Engineer: The target is a bacterial DNA starvation/stationary phase protection protein: MEPLDNGLEEQNLQGIVDSLNKLLADEHVLYVKTRNYHWNVTGPRFHPLHVFFEEQYDELAEIIDEVAENVRQFGGFACGTMAEFTSLARLKEEPGNLPDEDGMIASLVEDHEAVIRQLRDDIEQADGEFEAADAADFLTAVLEKHNKMAWMLRSHLTGKPGGGDVNGGSPDKGGRKVRK

The starting antibody Fv is: VH: QVQLVQSGAEVKKPGASVKVSCKASGYTSIRHEISWVRQAPGQGIEWMGWIKVKDGKTNYAQKVQGRVTMTTDRSTSTAYMDLRSLRSDDTAVYYCARGRFLEDGDKIYFYGMFVWGQGTTVTVSS VL: DVVMTQSPLSLPVTLGQPASISCRSSQSVVDSEGRNYLNWFQQRPGQSPRRLIYKGSRRRSGVPDRFSGSGSGTDFTLKISRVEAEDVGFYYCMQNLTARFTFGGGTKVEIK

Predicted starting complex, target first:
Amino acid sequence: MEPLDNGLEEQNLQGIVDSLNKLLADEHVLYVKTRNYHWNVTGPRFHPLHVFFEEQYDELAEIIDEVAENVRQFGGFACGTMAEFTSLARLKEEPGNLPDEDGMIASLVEDHEAVIRQLRDDIEQADGEFEAADAADFLTAVLEKHNKMAWMLRSHLTGKPGGGDVNGGSPDKGGRKVRK
Amino acid sequence: QVQLVQSGAEVKKPGASVKVSCKASGYTSIRHEISWVRQAPGQGIEWMGWIKVKDGKTNYAQKVQGRVTMTTDRSTSTAYMDLRSLRSDDTAVYYCARGRFLEDGDKIYFYGMFVWGQGTTVTVSS
Amino acid sequence: DVVMTQSPLSLPVTLGQPASISCRSSQSVVDSEGRNYLNWFQQRPGQSPRRLIYKGSRRRSGVPDRFSGSGSGTDFTLKISRVEAEDVGFYYCMQNLTARFTFGGGTKVEIK
Repeated sequence: MEPLDNGLEEQNLQGIVDSLNKLLADEHVLYVKTRNYHWNVTGPRFHPLHVFFEEQYDELAEIIDEVAENVRQFGGFACGTMAEFTSLARLKEEPGNLPDEDGMIASLVEDHEAVIRQLRDDIEQADGEFEAADAADFLTAVLEKHNKMAWMLRSHLTGKPGGGDVNGGSPDKGGRKVRK
Repeated sequence: QVQLVQSGAEVKKPGASVKVSCKASGYTSIRHEISWVRQAPGQGIEWMGWIKVKDGKTNYAQKVQGRVTMTTDRSTSTAYMDLRSLRSDDTAVYYCARGRFLEDGDKIYFYGMFVWGQGTTVTVSS
Repeated sequence: DVVMTQSPLSLPVTLGQPASISCRSSQSVVDSEGRNYLNWFQQRPGQSPRRLIYKGSRRRSGVPDRFSGSGSGTDFTLKISRVEAEDVGFYYCMQNLTARFTFGGGTKVEIK
């Protein structure tokens, strides 16, 4: 930790930095996953989903930069290697598993929702345990962005029973399977 | 880092009104709510209501509904509680407290009363 | 409104001994994601209340680790592992799951 005198105890600063670096790791996992789906989506909605996934990961890139800079503002050093991201992330990756259009959307919704749930806990910890209302406000802003992104994703599944269900003539065959 | 400073003690007659102020200093945000509670002598804590700083929406306890108005002034970071038609059983210490709102679609999540003001004694006597 | 019931109302305790305060809500204070919206406040004589515990079991920074919260759903407990003279005062539970917050009736902790 770099020394600073902003009215927060060093233990609380470290707690905020740890929370932010774990979030930063999850954001990278989600960013890479969204880019993967942008590259690899196929099916009748190819063009709108290709464009939409790009818009989504561009927003995630902005979030990533803001989170990393907040780590720095609280005196920490942002994690910046793939090894660190995979070690700290709570989101799970599925190498070699490429869903169809609806599967991609549902998988992204699940991950955004996991990040949202974690952010709710992180917000209260920042404000309530670490006494850092500024960190809590920043995390709330990030949560609001994820709520909007998840809502936009979820709206692609509206009107379908079960959402990501691929049974009964679903276009599951549009997905690409990665060979080892 | 955040402090809530309330206005001074008040002595009122039955039927009058009182307006208590609660000024926030330090870091301020529109993502907070200000709750008002009161504590009669020798009694427990009674929640009176809250106001969202973001949009001024309020929720009042049923016992004081119709007699209370809560407002905020974002330019001065000050919340106000106005209690009308005072009765002797309104004699209490009045506190403001700050929590946090989180809006998620149609849901609103509340995050406790983390920071409290010092209290304002209101005495209602003839 | 959610009714919060505390017991006991008065709790005389010998210095250095444990204390336990119960809080029960008339309905669950857990959201759909398993979060307990239950807080514990301490009010020392002549002071405003301060929050000790949030989310049922999380301590605020600066609260001694002799304070712990436990429970879920409708039944919650605040424990003080070794009561000190500075712990004298009133303790309140409060739920904030619903828009109309509610407090328990309070528990007076005193040294006998």

How does it sit?

Analyst: It covers a largely helical, acidic surface. Heavy CDR-H1 lies along target A133 to E144, CDR-H3 reaches target R120, E124, D127 and D137, and the light chain meets target D121, E124 and E129. Numbering is sequential along each chain. Every structure and binding outcome here is computed, with no measured affinity behind it.

Engineer: The first mutant combines heavy Y111F and light R58K. The tyrosine rests against target E124, while the arginine only grazes D121 and Q125. Might it bind more poorly?

Analyst: Yes, poorer binding is expected, so the start remains the running best. The mutant has no reliable placement on the target. Lysine keeps the charge but has less reach, which may matter, though the replacements cannot be judged separately.

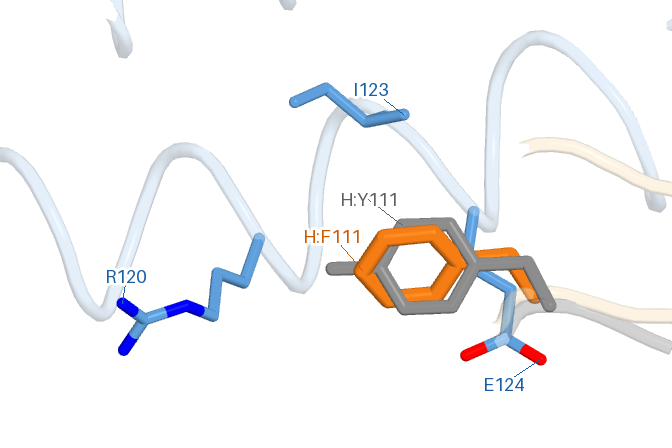
Heavy Y111F beside target R120, I123 and E124, with the old side chain gray, the new one orange and target residues blue. These views use one predicted model apiece and draw its polar contacts as dashes; the text goes by what most predictions agree on, which may be fewer bonds.

Engineer: Take heavy R100S with light R59Q. R100 forms salt bridges with target D127 and D137 and hydrogen-bonds to the A133 backbone; R59 brushes E129. Claim: this binds about as well as the running best. True or false?

Analyst: False; predicted binding is far worse, with no dependable pose. Serine is probably too short and uncharged to link those aspartates.

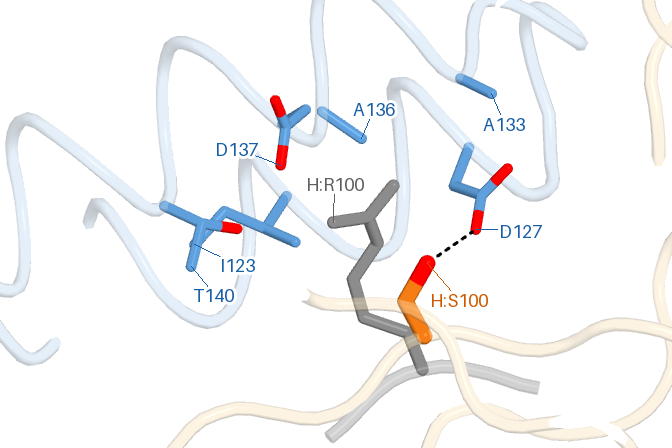
Heavy R100S with target D127, A133, A136 and D137.

Engineer: Heavy R100I changes that same bridging arginine, alongside heavy T28S, where the threonine makes no lasting contact. Is this worth synthesizing for tighter binding?

Analyst: No, it is predicted to bind far worse, and its position is uncertain. Isoleucine offers bulk but no charge. Both R100 mutants carry another replacement, yet together they suggest this acidic spot wants a long, positive side chain.

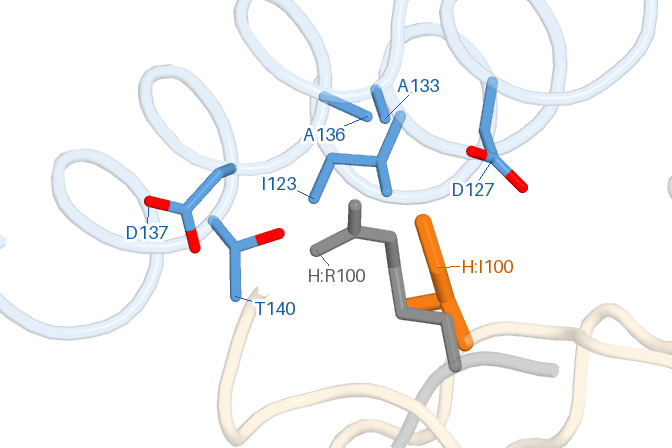
Heavy R100I with target D127, A133, A136 and D137.

Engineer: Rate heavy T28P with light R58S, at that free threonine and the arginine skimming target D121 and Q125: helps, hurts, or neutral?

Analyst: It hurts predicted binding, and no clear pose emerges. Proline could distort CDR-H1, or R58 could matter more than its faint contacts imply.

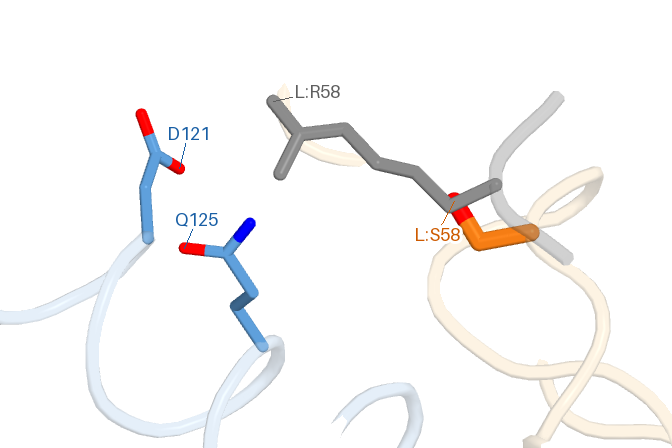
Light R58S near target D121 and Q125.

Engineer: Heavy S29 hydrogen-bonds to target D137, and heavy Y109 leans on R120. Evaluate S29N with Y109F: better binder, worse, or equivalent?

Analyst: A much worse binder in the prediction, without a trustworthy placement. Asparagine may not fit where serine's small hydroxyl does, and phenylalanine lacks tyrosine's polar tip. Either could be responsible.

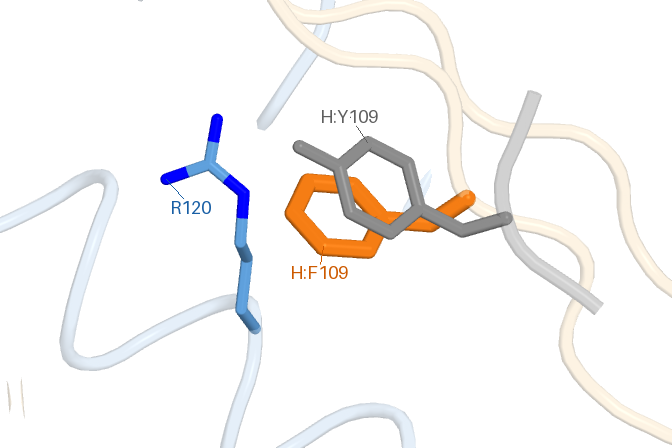
Heavy Y109F beside target R120.

Engineer: Heavy Y27 covers target A133, D134 and D137, hydrogen-bonding to the last. Heavy R31 lies on T140 and pairs with E144. Does Y27N with R31N bind less or more avidly than the running best?

Analyst: Less avidly, by prediction, and the pose is unresolved. Asparagines can hydrogen-bond, but probably replace neither the ring's broad surface nor the arginine's charge.

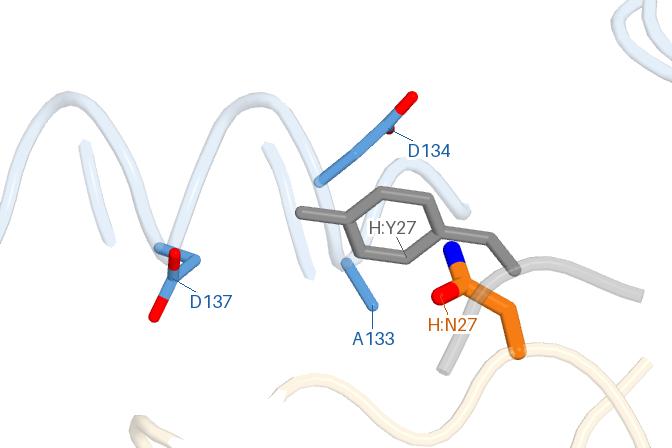
Heavy Y27N with target A133, D134 and D137.

Engineer: Heavy S29A and R31T change the residues bonded to target D137 and E144, respectively. Might this mutant bind more poorly?

Analyst: Yes, far poorer binding is expected, with no settled pose. Alanine has no hydroxyl and threonine no charge, so CDR-H1 plausibly loses its hold on both acids.

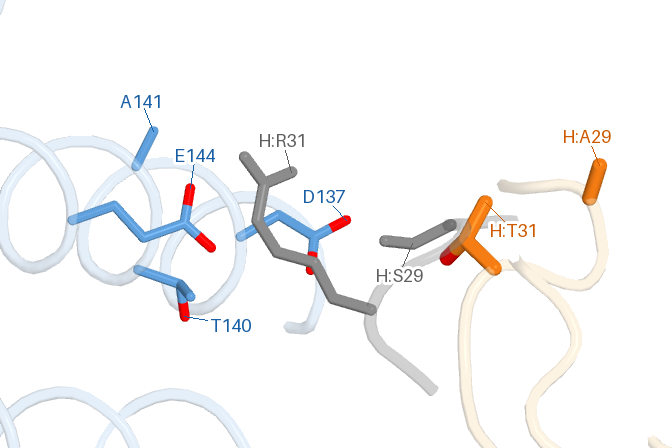
Heavy R31T and S29A, laid onto the earlier design's pose, with target D137, T140 and E144.

Engineer: Now pair heavy Y111F, at the ring against target E124, with light E33D, where glutamate touches R117. Claim: binding about equals the running best. True or false?

Analyst: False; predicted binding is far better, and this becomes the running best. F111 contacts target I123 as well as E124, while D33 only grazes R120. Heavy H32 gains a hydrogen bond to D127 and light R58 a salt bridge to D121, although light R35 loses its bond to the R117 backbone. The shorter acid may let the loops settle differently. Y111F also appears in the weaker first mutant, so its partner evidently matters.

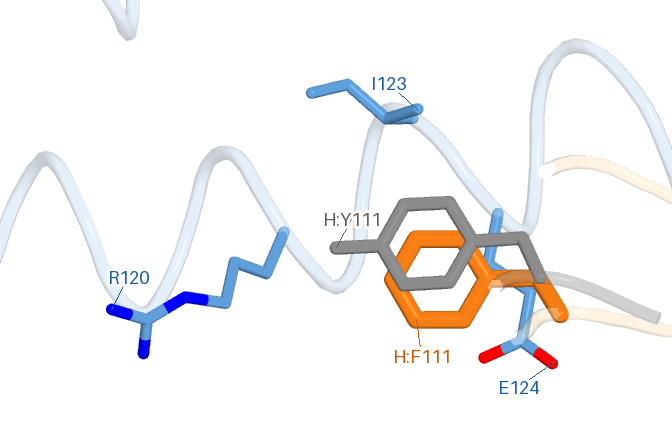
Heavy Y111F with target R120, I123 and E124.

Engineer: On that background, consider heavy Y27S and L102K. Y27 still covers target A133, D134 and D137; L102 sits against R120 and L143. Worth synthesizing for tighter binding?

Analyst: No, much weaker binding is predicted, and no pose is reliable. Serine gives up the ring's surface, and lysine would put positive charge beside target R120, both plausible costs.

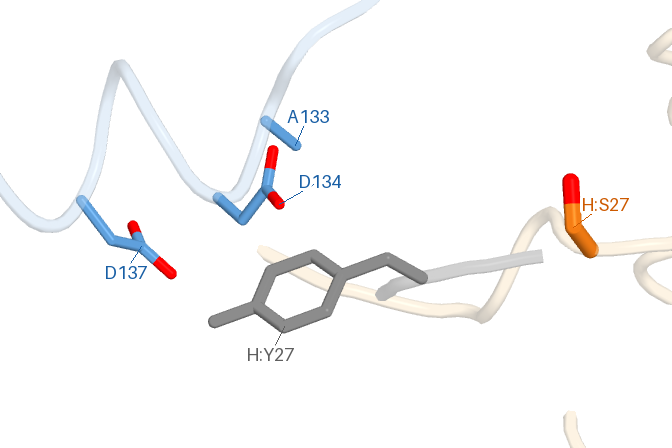
Heavy Y27S, laid onto the earlier design's pose, with target A133, D134 and D137.

Engineer: Rate heavy R31F with light S61G. R31 holds target T140 and E144; S61 hydrogen-bonds to Q11, N12 and E129.

Analyst: It hurts badly in the prediction, leaving the placement uncertain. Phenylalanine cannot form the E144 salt bridge, and glycine removes a hydroxyl and may loosen the loop.

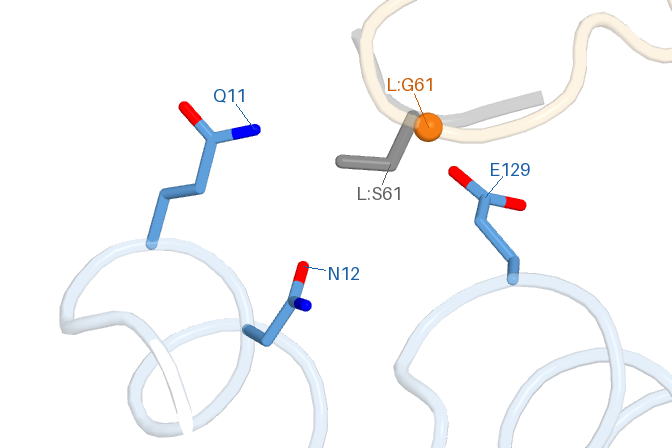
Light S61G, laid onto the earlier design's pose, with target Q11, N12 and E129.

Engineer: Heavy H32 hydrogen-bonds to target D127, and light K55 pairs with E124. Evaluate H32K with K55H.

Analyst: A far worse binder, as modelled, with no convincing pose. Mostly neutral histidine probably serves E124 poorly, while lysine may not reproduce H32's geometry.

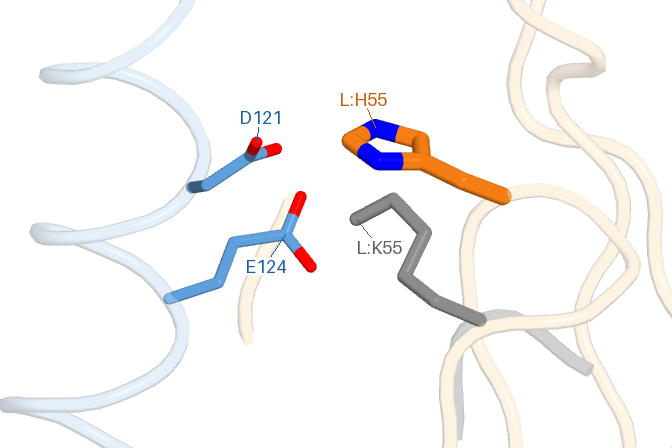
Light K55H with target D121 and E124.

Engineer: Take heavy K52L and light R60K. K52 has no steady target contact; R60 bonds to the G128 backbone, touches E129 and pairs with E131. Less or more avid binding?

Analyst: More avid, by prediction, making this the running best. L52 stays clear of the target, and K60 merely brushes G128 and E129. The contacts do not explain the gain, and neither replacement can take sole credit.

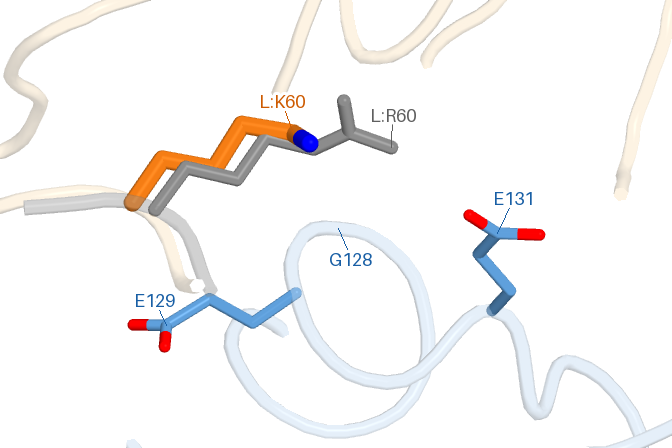
Light R60K with target G128, E129 and E131.

Engineer: Heavy Y109 rests on target R120, and heavy F114 on E124, D127 and G128. Might Y109H with F114K bind more poorly?

Analyst: Yes, much poorer binding is expected, and the pose is in doubt. Despite the nearby acids, position 114 may need a flat ring more than a charge. Histidine could also cover R120 less well.

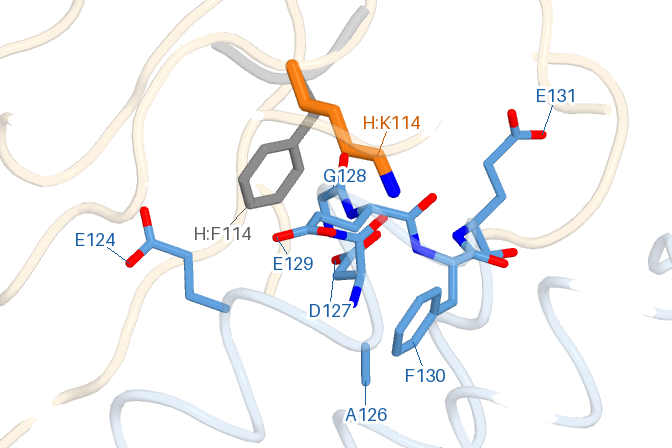
Heavy F114K, laid onto the earlier design's pose, with target E124, D127 and G128.

Engineer: Heavy F114V changes that same ring, together with light S61P, where serine touches target E129 and makes a backbone hydrogen bond to it. Claim: binding about equals the running best. True or false?

Analyst: False; predicted binding is worse. V114 reaches only G128, and P61 touches E129 without the hydrogen bond. Heavy R100 gains bonds to target A136 and T140, and heavy L102 meets L143, but heavy D104 loses N147 and light R51 loses E124. The smaller valine and proline's missing backbone NH likely contribute.

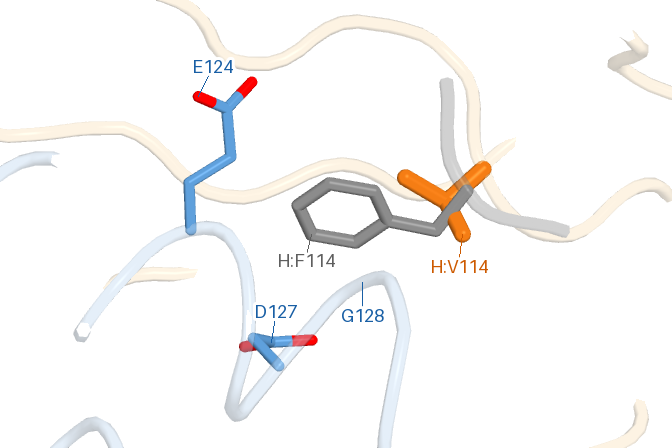
Heavy F114V with target E124, D127 and G128.

Engineer: Which design is best overall?

Analyst: The one carrying heavy K52L and Y111F with light E33D and R60K. Its modelled interface is confident, and its predicted binding far exceeds the start's: VH: QVQLVQSGAEVKKPGASVKVSCKASGYTSIRHEISWVRQAPGQGIEWMGWILVKDGKTNYAQKVQGRVTMTTDRSTSTAYMDLRSLRSDDTAVYYCARGRFLEDGDKIYFFGMFVWGQGTTVTVSS VL: DVVMTQSPLSLPVTLGQPASISCRSSQSVVDSDGRNYLNWFQQRPGQSPRRLIYKGSRRKSGVPDRFSGSGSGTDFTLKISRVEAEDVGFYYCMQNLTARFTFGGGTKVEIK

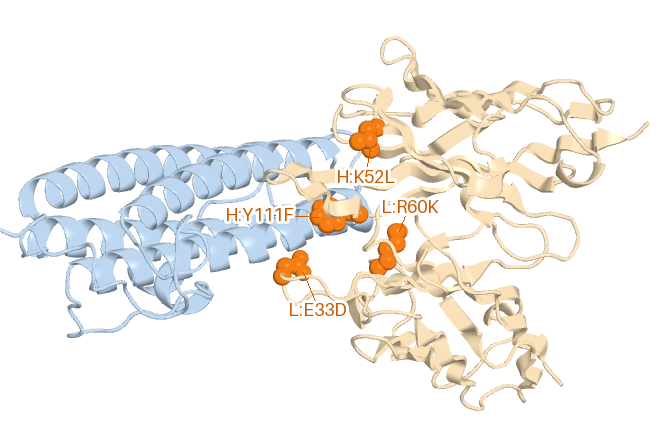
The final complex, with the target pale blue, the binder pale orange and side chains differing from the start as orange spheres.

Engineer: What does this target want from a binder?

Analyst: The predictions favor positive side chains facing its acids: heavy R100 between D127 and D137, heavy R31 at E144, light R51 and K55 at E124, and light R35 and R58 at D121. They favor rings at heavy 27, 109, 111 and 114 against the helical surface, and hydrogen bonding from heavy S29 and H32 and light S61. At target R120, heavy L102 supplies nonpolar contact and heavy D104 the opposite charge.

The predictions argue against removing those bridging charges, shrinking the rings, or adding lysine just because the target is acidic. Since every mutant pairs replacements, these preferences remain inferences for any single position.